# Review of a minibinder against a bacterial DUF1428 domain-containing protein

Target sequence: MLTAKLDDWHVAQIAKTVWMEQDALEYIEAVGDDVPEGKLTSFPMSVKLEEGEVVVFSWIRYTSREERDRILALVMADPRSQDHMSPESMPFDGKRMIFGGFIILVS

Starting binder: NLLAGSGAVIHAFLYPRTPRMVADMLRFLELARKRERRGGRLSPADAREMRELAARLNPEFASNFSPPLYIAALQ

In silico complex, binder last:
């Protein structure tokens, strides 16, 4: 019973499960709700958003950079991560993704 | 590096998604919450819909729901 429920959630949330099991502090995926189109620069412009698409902003929080590096290595070694890394499953649209690391100044 | 090693850090991602993918995820989550409220039970029709959604979402997992895995695969 419990395992069957987790399996259904697992299919839709496997990345969150893997990161949180390795003690990441937070794993969030958020879909744009009130995102301005902008004139000079904007979230839609930065990812070359096409008509009908929505932008997603996601992040993982860690206690430190050292913990991020440790956790990432464990996540990459996890069989659940390996199952999704085949060349045939790599997204063509990944070219429009941008990413970066941030140090929290205020929280 | 003056800021290295002092505090909590974030690794952030920004990317496009199709409305169909978002709608499927939202509908899947709605059914999952309904099942939880009902003690793990769904009607046969709702259970079938949830399985169909999971099947559609699963083939795109590595490419659409896991940006950190995609970045790691590139490195």
């Amino acid at each position: 019973m419990l395992t069957a429920k987790l399996d259904d959630w697992h299919v839709a949330q496997i990345a969150k499960t893997v990161w949180m099991e390795q003690d990441a502090l937070e794993y969030i995926e958020a879909v744009g709700d009130d995102v301005p189109e902008g004139k000079l620069t904007s979230f839609p412009m930065s990812v070359k958003l096409e008509e009908g698409e929505v932008v997603v902003f996601s992040w993982i929080r860690y206690t430190s950079r050292e913990e991020r590096d440790r956790i990432l290595a464990l996540v990459m070694a996890d069989p659940r991560s390996q199952d999704h890394m085949s060349p045939e499953s790599m997204p063509f649209d990944g070219k429009r993704m941008i990413f970066g690391g941030f140090i929290i100044l205020v929280s | 590096n003056l800021l290295a090693g002092s505090g909590a850090v974030i690794h952030a991602f920004l990317y496009p998604r199709t409305p169909r993918m978002v709608a499927d995820m939202l509908r899947f989550l709605e059914l999952a919450r309904k099942r939880e409220r009902r003690g793990g039970r769904l009607s046969p029709a709702d259970a079938r819909e949830m399985r169909e959604l999971a099947a559609r979402l699963n083939p795109e997992f590595a490419s659409n729901f896991s940006p950190p895995l995609y970045i790691a695969a590139l490195q």

Every structure and outcome described here was computed, and none was measured in an experiment.

## The third helix and the central strand

The first candidate put isoleucine in place of Tyr70 in the binder's third helix, and computed binding stayed about level. Tyrosine had rested against target Met90, Pro91, Gly94 and Met97, whereas isoleucine reached only the methionines. Binder Leu29 also lost touch with target Trp9. A smaller hydrophobic group seemed sufficient here, but the starting design remained the parent, the best design so far and the basis for the next swap.

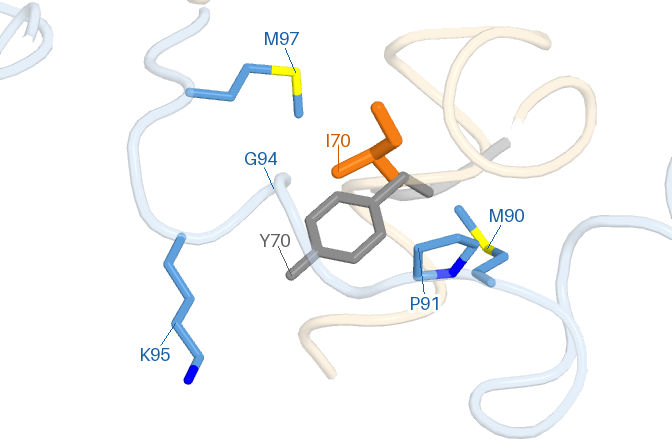
Isoleucine (orange) in place of binder Tyr70 (gray), with target residues including Met90, Pro91 and Met97 in blue. Only one of the repeated predictions is pictured each time, with dashes for its possible hydrogen bonds; some don't hold up in repeat predictions, and the text doesn't count them.

With tyrosine in place of Leu14 on the binder's strand and tryptophan in place of Arg35 in its first helix, predicted affinity decreased sharply. Leu14 had sat among target Phe43, Val47, Val55, Phe57 and Ile98, while Arg35 lay against target Lys5. The candidate could not be placed reliably on the target. A larger, hydroxyl-bearing ring may suit that hydrophobic pocket poorly, although the two swaps were not separated.

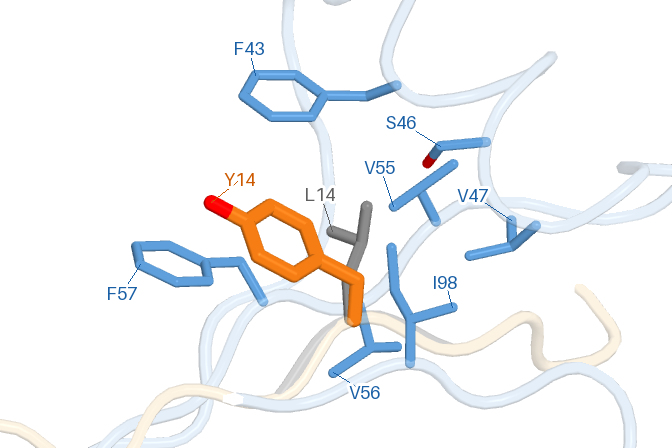
Tyrosine in place of binder Leu14, near target Phe43, Val47, Val55, Phe57 and Ile98.

Tryptophan in place of His11, also on the strand, left the modelled interface about as good as the parent's. The backbone hydrogen bond to target Ile60 persisted, and the larger ring reached beyond target Gly100 to Arg68, Phe99 and Gly101. Elsewhere, binder Ser66 gained a hydrogen bond to target Tyr27, and binder Leu29 left target Trp9. There was apparently room for bulk but little reward, so histidine stayed.

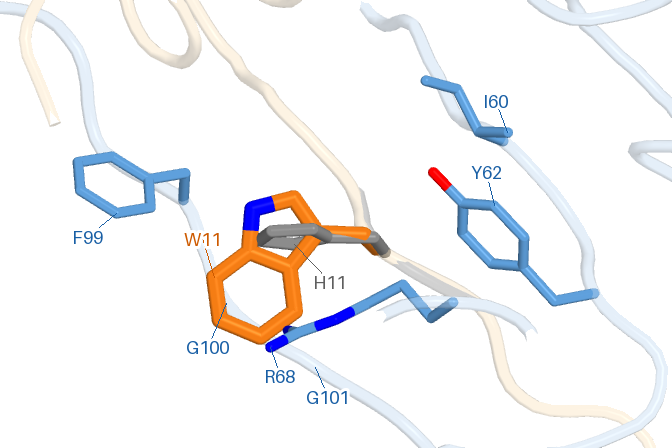
Tryptophan in place of binder His11, near target Ile60, Arg68, Phe99 and Gly100.

Aspartate in place of Phe13 on the strand, together with leucine in place of Val22 in the first helix, sent computed binding far down. Phe13 had paired its backbone with target Ser58 and laid its ring against target Phe99, while Val22 touched target Val31. No dependable bound structure emerged. Trading aromatic packing for a charge that also favors strands poorly is a plausible cause, though the leucine may have contributed.

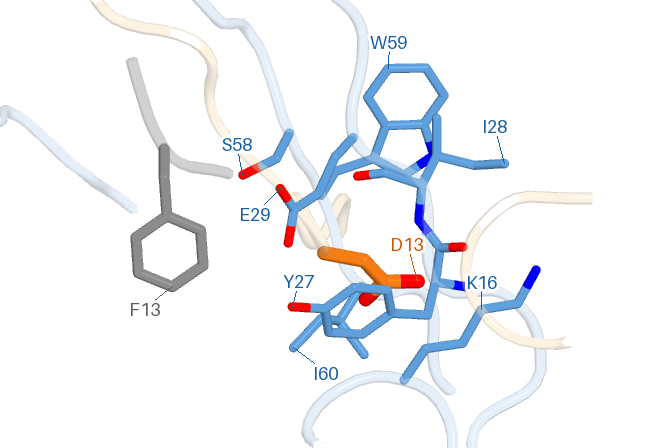
Aspartate in place of binder Phe13, overlaid on the parent's pose near target Tyr27, Glu29, Ser58 and Ile60.

## The first two helices and the neighboring strand

A candidate with methionine in place of Val22 and valine in place of Ala54 was expected to be a weaker binder. In the parent, Val22 met target Val31, and Ala54 in the second helix had no consistent target partner. The new binding arrangement was uncertain, so contacts could not explain the decline. Both side chains grew, which might have disturbed the seating of the helices.

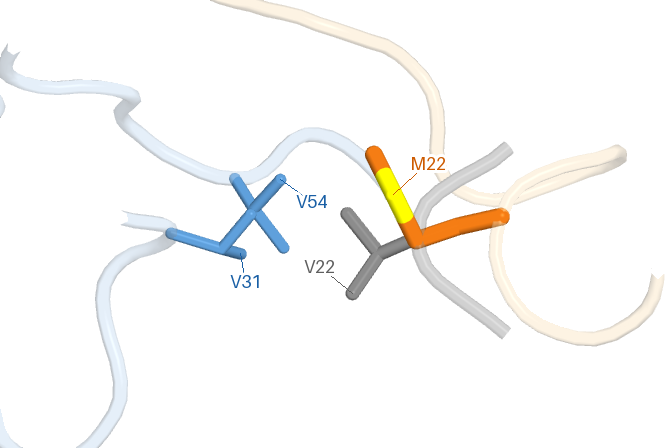
Methionine in place of binder Val22, beside target Val31 and Val54.

Lysine in place of Leu14, with no other swap, made the modelled interface deteriorate severely. Leucine had filled the pocket around target Phe43, Val47 and Phe57 while its backbone bonded to target Ile98. With lysine, no trustworthy pose was found. This result isolated position 14 and suggested that its nonpolar surroundings could not compensate for taking a charged group out of water.

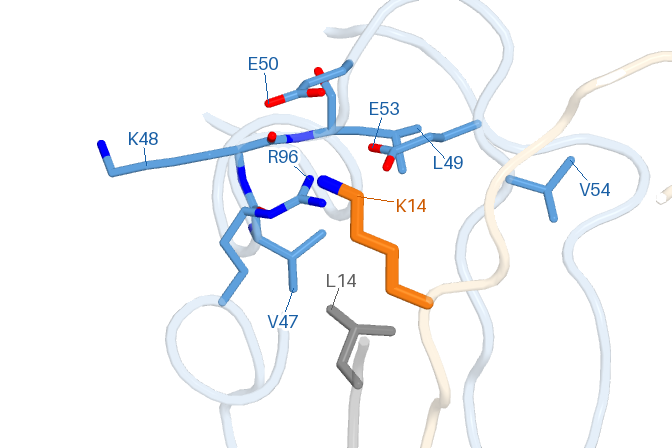
Lysine in place of binder Leu14, overlaid on the parent's pose near target Val47, Leu49, Glu53 and Arg96.

Predicted affinity was essentially unchanged by leucine in place of Phe61 in the second helix. Phenylalanine had only grazed target Gln13, and leucine settled against target Ala12 instead. Either hydrophobic side chain seemed acceptable beside this target loop, and the parent was retained.

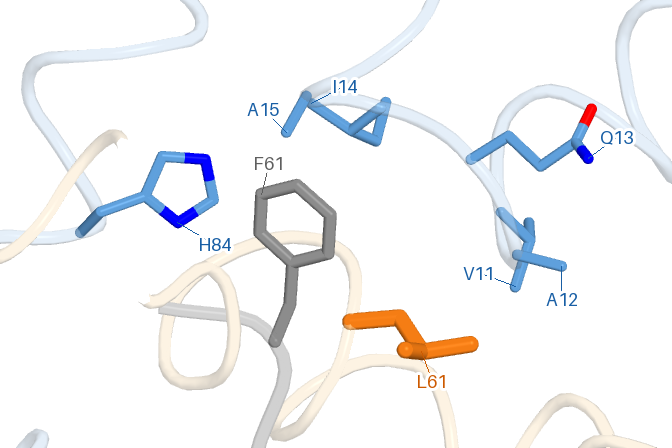
Leucine in place of binder Phe61, near target Val11, Ala12 and Gln13.

The next candidate combined threonine in place of Ile10 with leucine in place of Met25, and computed binding went down. On the strand, Ile10 had nestled against target Trp59, Arg61 and Ile104, with a backbone bond to Phe102. Met25, in the first helix, had scarcely reached target Gln13. The new complex was too uncertain to interpret. Lost hydrophobic surface at position 10 seemed the likelier cause, but neither swap was tested alone.

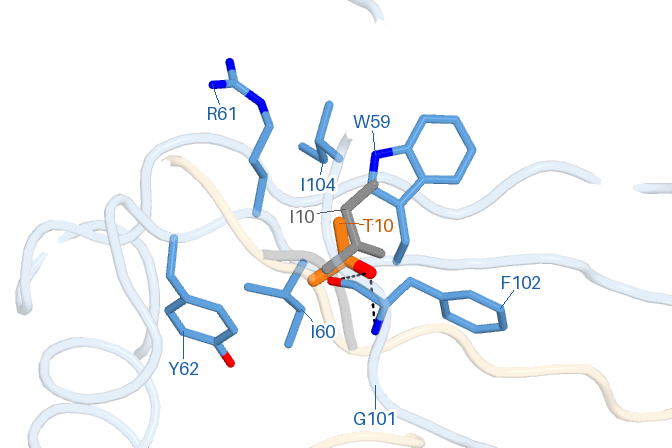
Threonine in place of binder Ile10, near target Trp59, Arg61, Phe102 and Ile104.

## The third helix, the strand and its flanking positions

With asparagine in place of Leu29 in the first helix and tyrosine in place of Ile71 in the third, the modelled interface improved, and this candidate became the parent. Position 29 gave up target Trp9 for a faint contact with Gln13. Tyr71 kept target Phe99 but lost Met97.

Nearby, binder Ser66 gained a hydrogen bond to target Tyr27, and binder Pro16 and Pro67 reached target Leu49 and Phe92, respectively. Contacts with target His84 and Met76 lapsed. The benefit may have come from this wider resettling and could not be assigned to either swap.

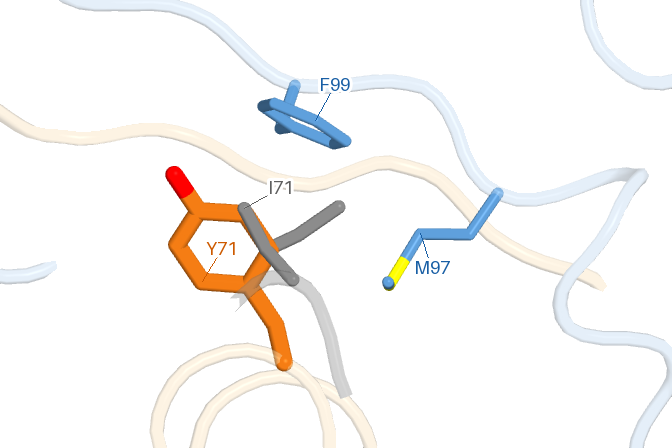
Tyrosine in place of binder Ile71, beside target Met97 and Phe99.

Alanine in place of Leu14 and glutamate in place of Leu57 produced a large decrease in predicted affinity. Leu57, in the second helix, had only brushed target Val11, whereas Leu14 occupied the hydrophobic pocket. The candidate had no well-defined placement. Alanine probably left the pocket underfilled, which would fit a need for both the size and the chemistry of leucine, but an effect of the glutamate could not be excluded.

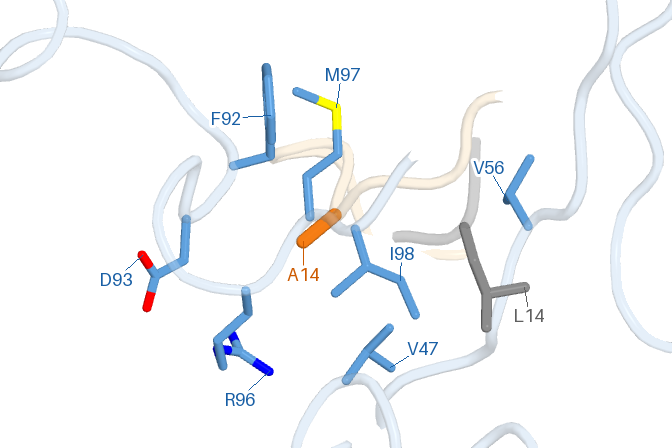
Alanine in place of binder Leu14, overlaid on the parent's pose near target Val47, Val56 and Ile98.

Two binder loops changed next, with glutamate in place of Ala8 and proline in place of Phe65. Computed binding went up, and both swaps were carried forward. Glu8 kept the backbone bonds to target Thr63 and Ile104, adding a salt bridge to Arg61 and contacts with Leu25 and Tyr62. Pro65 met target Met85, where phenylalanine had been only marginally near Val11. Charge pairing, a stiffer loop or both could have helped.

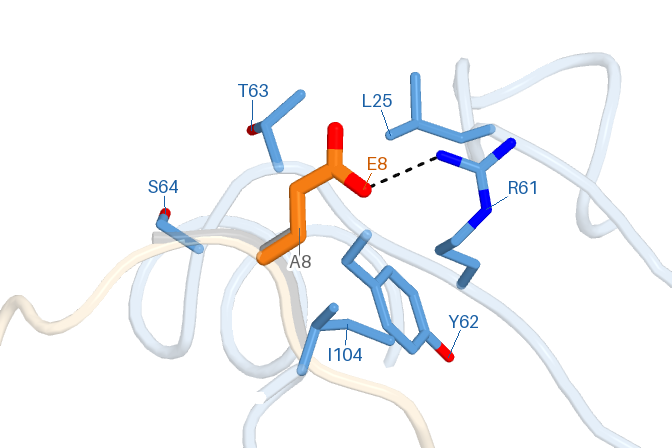
Glutamate in place of binder Ala8, near target Leu25, Arg61, Tyr62, Thr63 and Ile104.

Asparagine in place of Arg17 at the strand's end, paired with histidine in place of Pro68 in the third helix, was expected to make a weaker binder. Asn17 held the backbone bond to target Val54 but lost contact with Val56. His68 kept target Trp19 and Tyr27, added Trp59 and Ile60, and hydrogen-bonded to Ser58, while binder Tyr15 lost its own bond to that serine. Histidine may have displaced a neighbor, or the shorter residue at 17 may have cost useful packing.

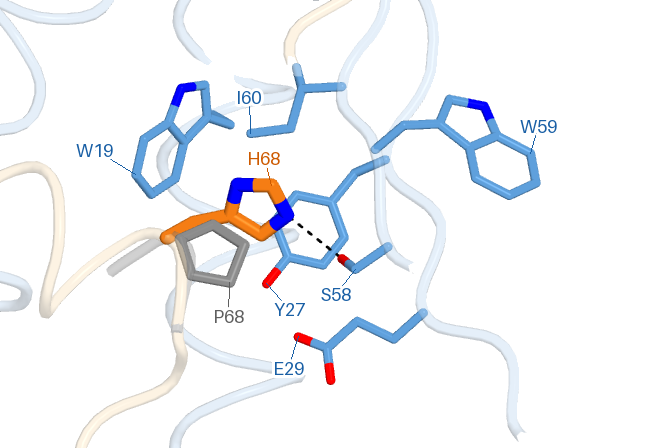
Histidine in place of binder Pro68, near target Trp19, Tyr27, Ser58 and Ile60.

Glutamine in place of Gly7, in the loop before the strand, and serine in place of binder Ala12 made no clear difference to predicted affinity. Gln7 picked up target Ile103 as binder Leu3 and Ser6 let go of it, apparently an even trade. Ser12 preserved alanine's contacts with target Phe57 and Phe102 and its backbone bond to Gly100, consistent with their similar size. Neither swap was kept.

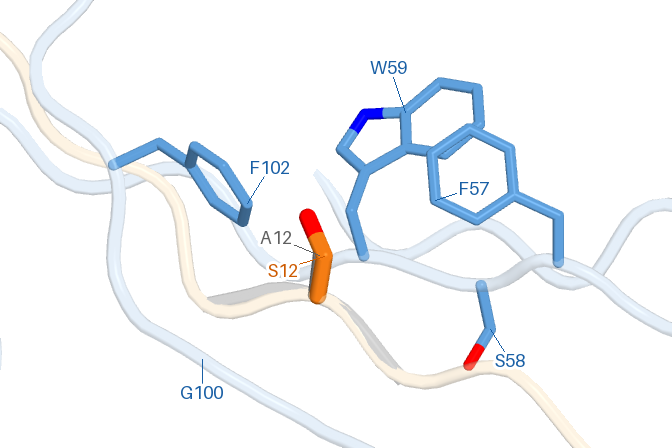
Serine in place of binder Ala12, near target Phe57, Gly100 and Phe102.

With alanine in place of Glu8 and alanine in place of Pro16 on the strand, computed binding held steady and the parent stood. Ala8 lost the salt bridge to target Arg61 but retained the backbone bonds. Ala16 still touched target Glu53, though no longer Arg96. The salt bridge therefore looked dispensable in this setting, a reason not to credit the earlier gain to glutamate alone.

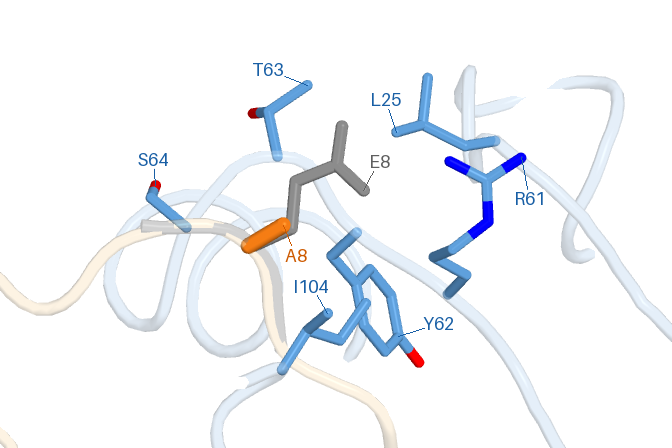
Alanine in place of binder Glu8, near target Arg61, Thr63 and Ile104.

## The helices facing the target's amino-terminal region

Arginine in place of Asn58 in the second helix increased predicted affinity, giving a new parent. Both residues made only glancing contact, asparagine with target Trp9 and Val11, and arginine with Asp8 and Val11. Binder Ile10 gained packing with target Trp59 but lost it with Phe102, and binder Pro16 reached target Val47 and Leu49. Target Asp8 lost its contact with binder Phe28 and its salt bridge to binder Arg35. Arginine might be attracted to that aspartate, but the contacts did not clearly explain the gain.

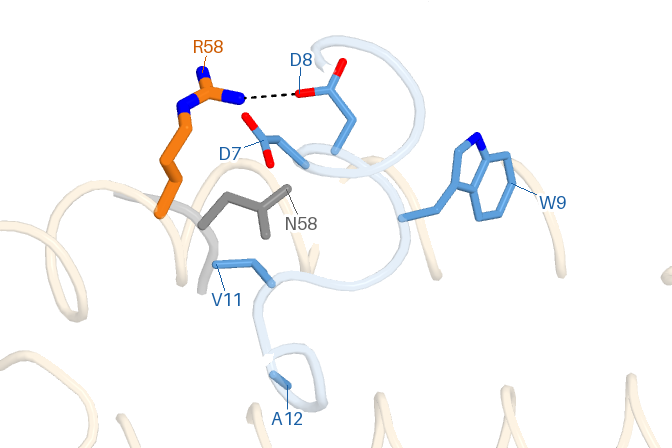
Arginine in place of binder Asn58, near target Asp8, Trp9 and Val11.

For methionine in place of Glu8 plus proline in place of Phe28, the modelled interface deteriorated greatly. Met8 kept the backbone bonds and lost the salt bridge to target Arg61. Phe28 had leaned on target Trp9 and Ala12, whereas proline hardly reached Trp9. Because alanine had been tolerated at position 8, suspicion fell mainly on the proline, which removed an aromatic ring and could have disrupted the first helix.

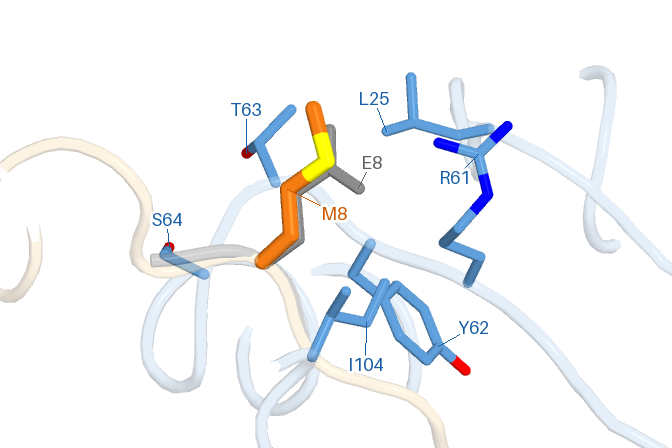
Methionine in place of binder Glu8, near target Leu25, Arg61, Thr63 and Ile104.

## The middle of the strand

Computed binding dropped steeply with histidine in place of binder Ala12. The ring retained contact with target Phe57 and Phe102 and added Trp59, and the backbone bond to Gly100 survived. However, binder Tyr15 shifted its hydrogen bond from target Ser58 to Glu29, and binder Pro16 left target Leu49. The same Tyr15 switch had accompanied serine at position 12 without harm, so crowding among the target's aromatic rings seemed the better explanation.

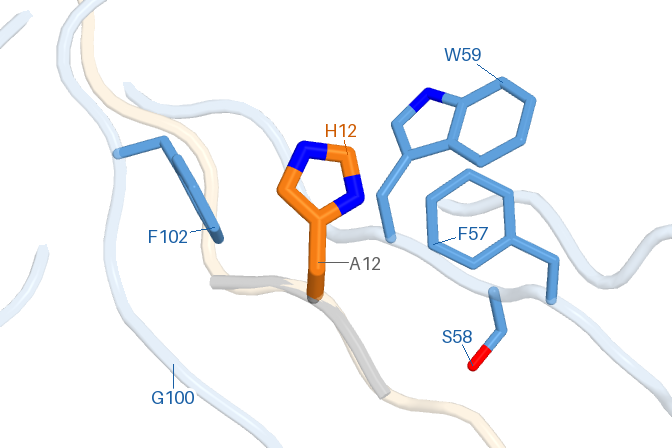
Histidine in place of binder Ala12, near target Phe57, Trp59 and Phe102.

A candidate with phenylalanine in place of Tyr15 was expected to bind about as well as the parent and was not adopted. The ring still lay against target Val56, Ser58 and Met97, and the backbone still paired with Val56. The hydroxyl's bond to target Ser58 disappeared, as did the bond from binder Ser66 to target Tyr27. Neither appeared essential.

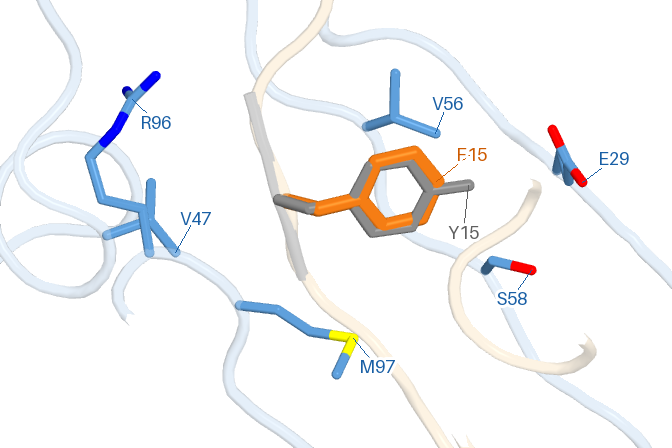
Phenylalanine in place of binder Tyr15, near target Val56, Ser58 and Met97.

## The whole interface

The best design overall was the candidate that introduced Arg58, which also carried Glu8, Asn29, Pro65 and Tyr71. Its interface was modelled with confidence, and its predicted affinity was far above that of the start.

Final binder: NLLAGSGEVIHAFLYPRTPRMVADMLRFNELARKRERRGGRLSPADAREMRELAARLRPEFASNPSPPLYYAALQ

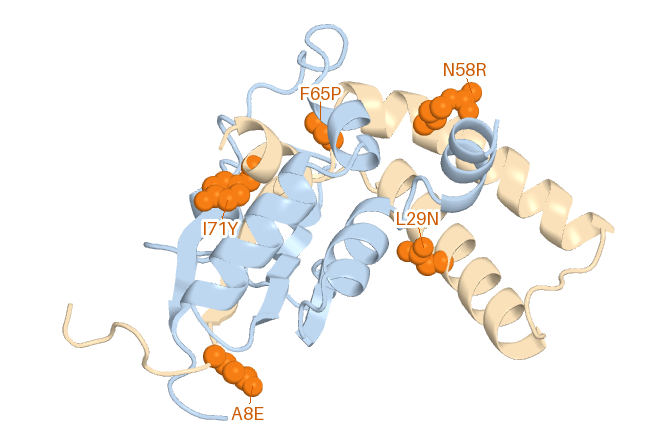
The final complex, with the target in pale blue, the binder in pale orange and side chains that differ from the start as orange spheres.

The predictions favored a binder whose residues 8 to 17 formed backbone hydrogen bonds with two target segments, Val54 to Thr63 and Ile98 to Ile104. Along this stretch, they preferred leucine at 14 for the hydrophobic pocket and a small residue at 12 beside target Phe57 and Phe102. Either tyrosine or phenylalanine served at 15. Paired swaps gave less direct support for a hydrophobic residue at 10 and an aromatic one at 13.

Around the strand, the favored binder kept Phe28 against target Trp9, Pro68 against target Trp19, and a nonpolar surface at 70 facing target Met90 and Met97. Arg58 was the only swap to raise computed binding on its own, while Asn29 with Tyr71 and Glu8 with Pro65 were supported as pairs. The predictions argued against lysine at 14 and bulk at 12 and, less certainly, against resizing residue 14, putting a charge at 13 or placing proline within the first helix. Extra contacts alone did not reliably improve the modelled interface.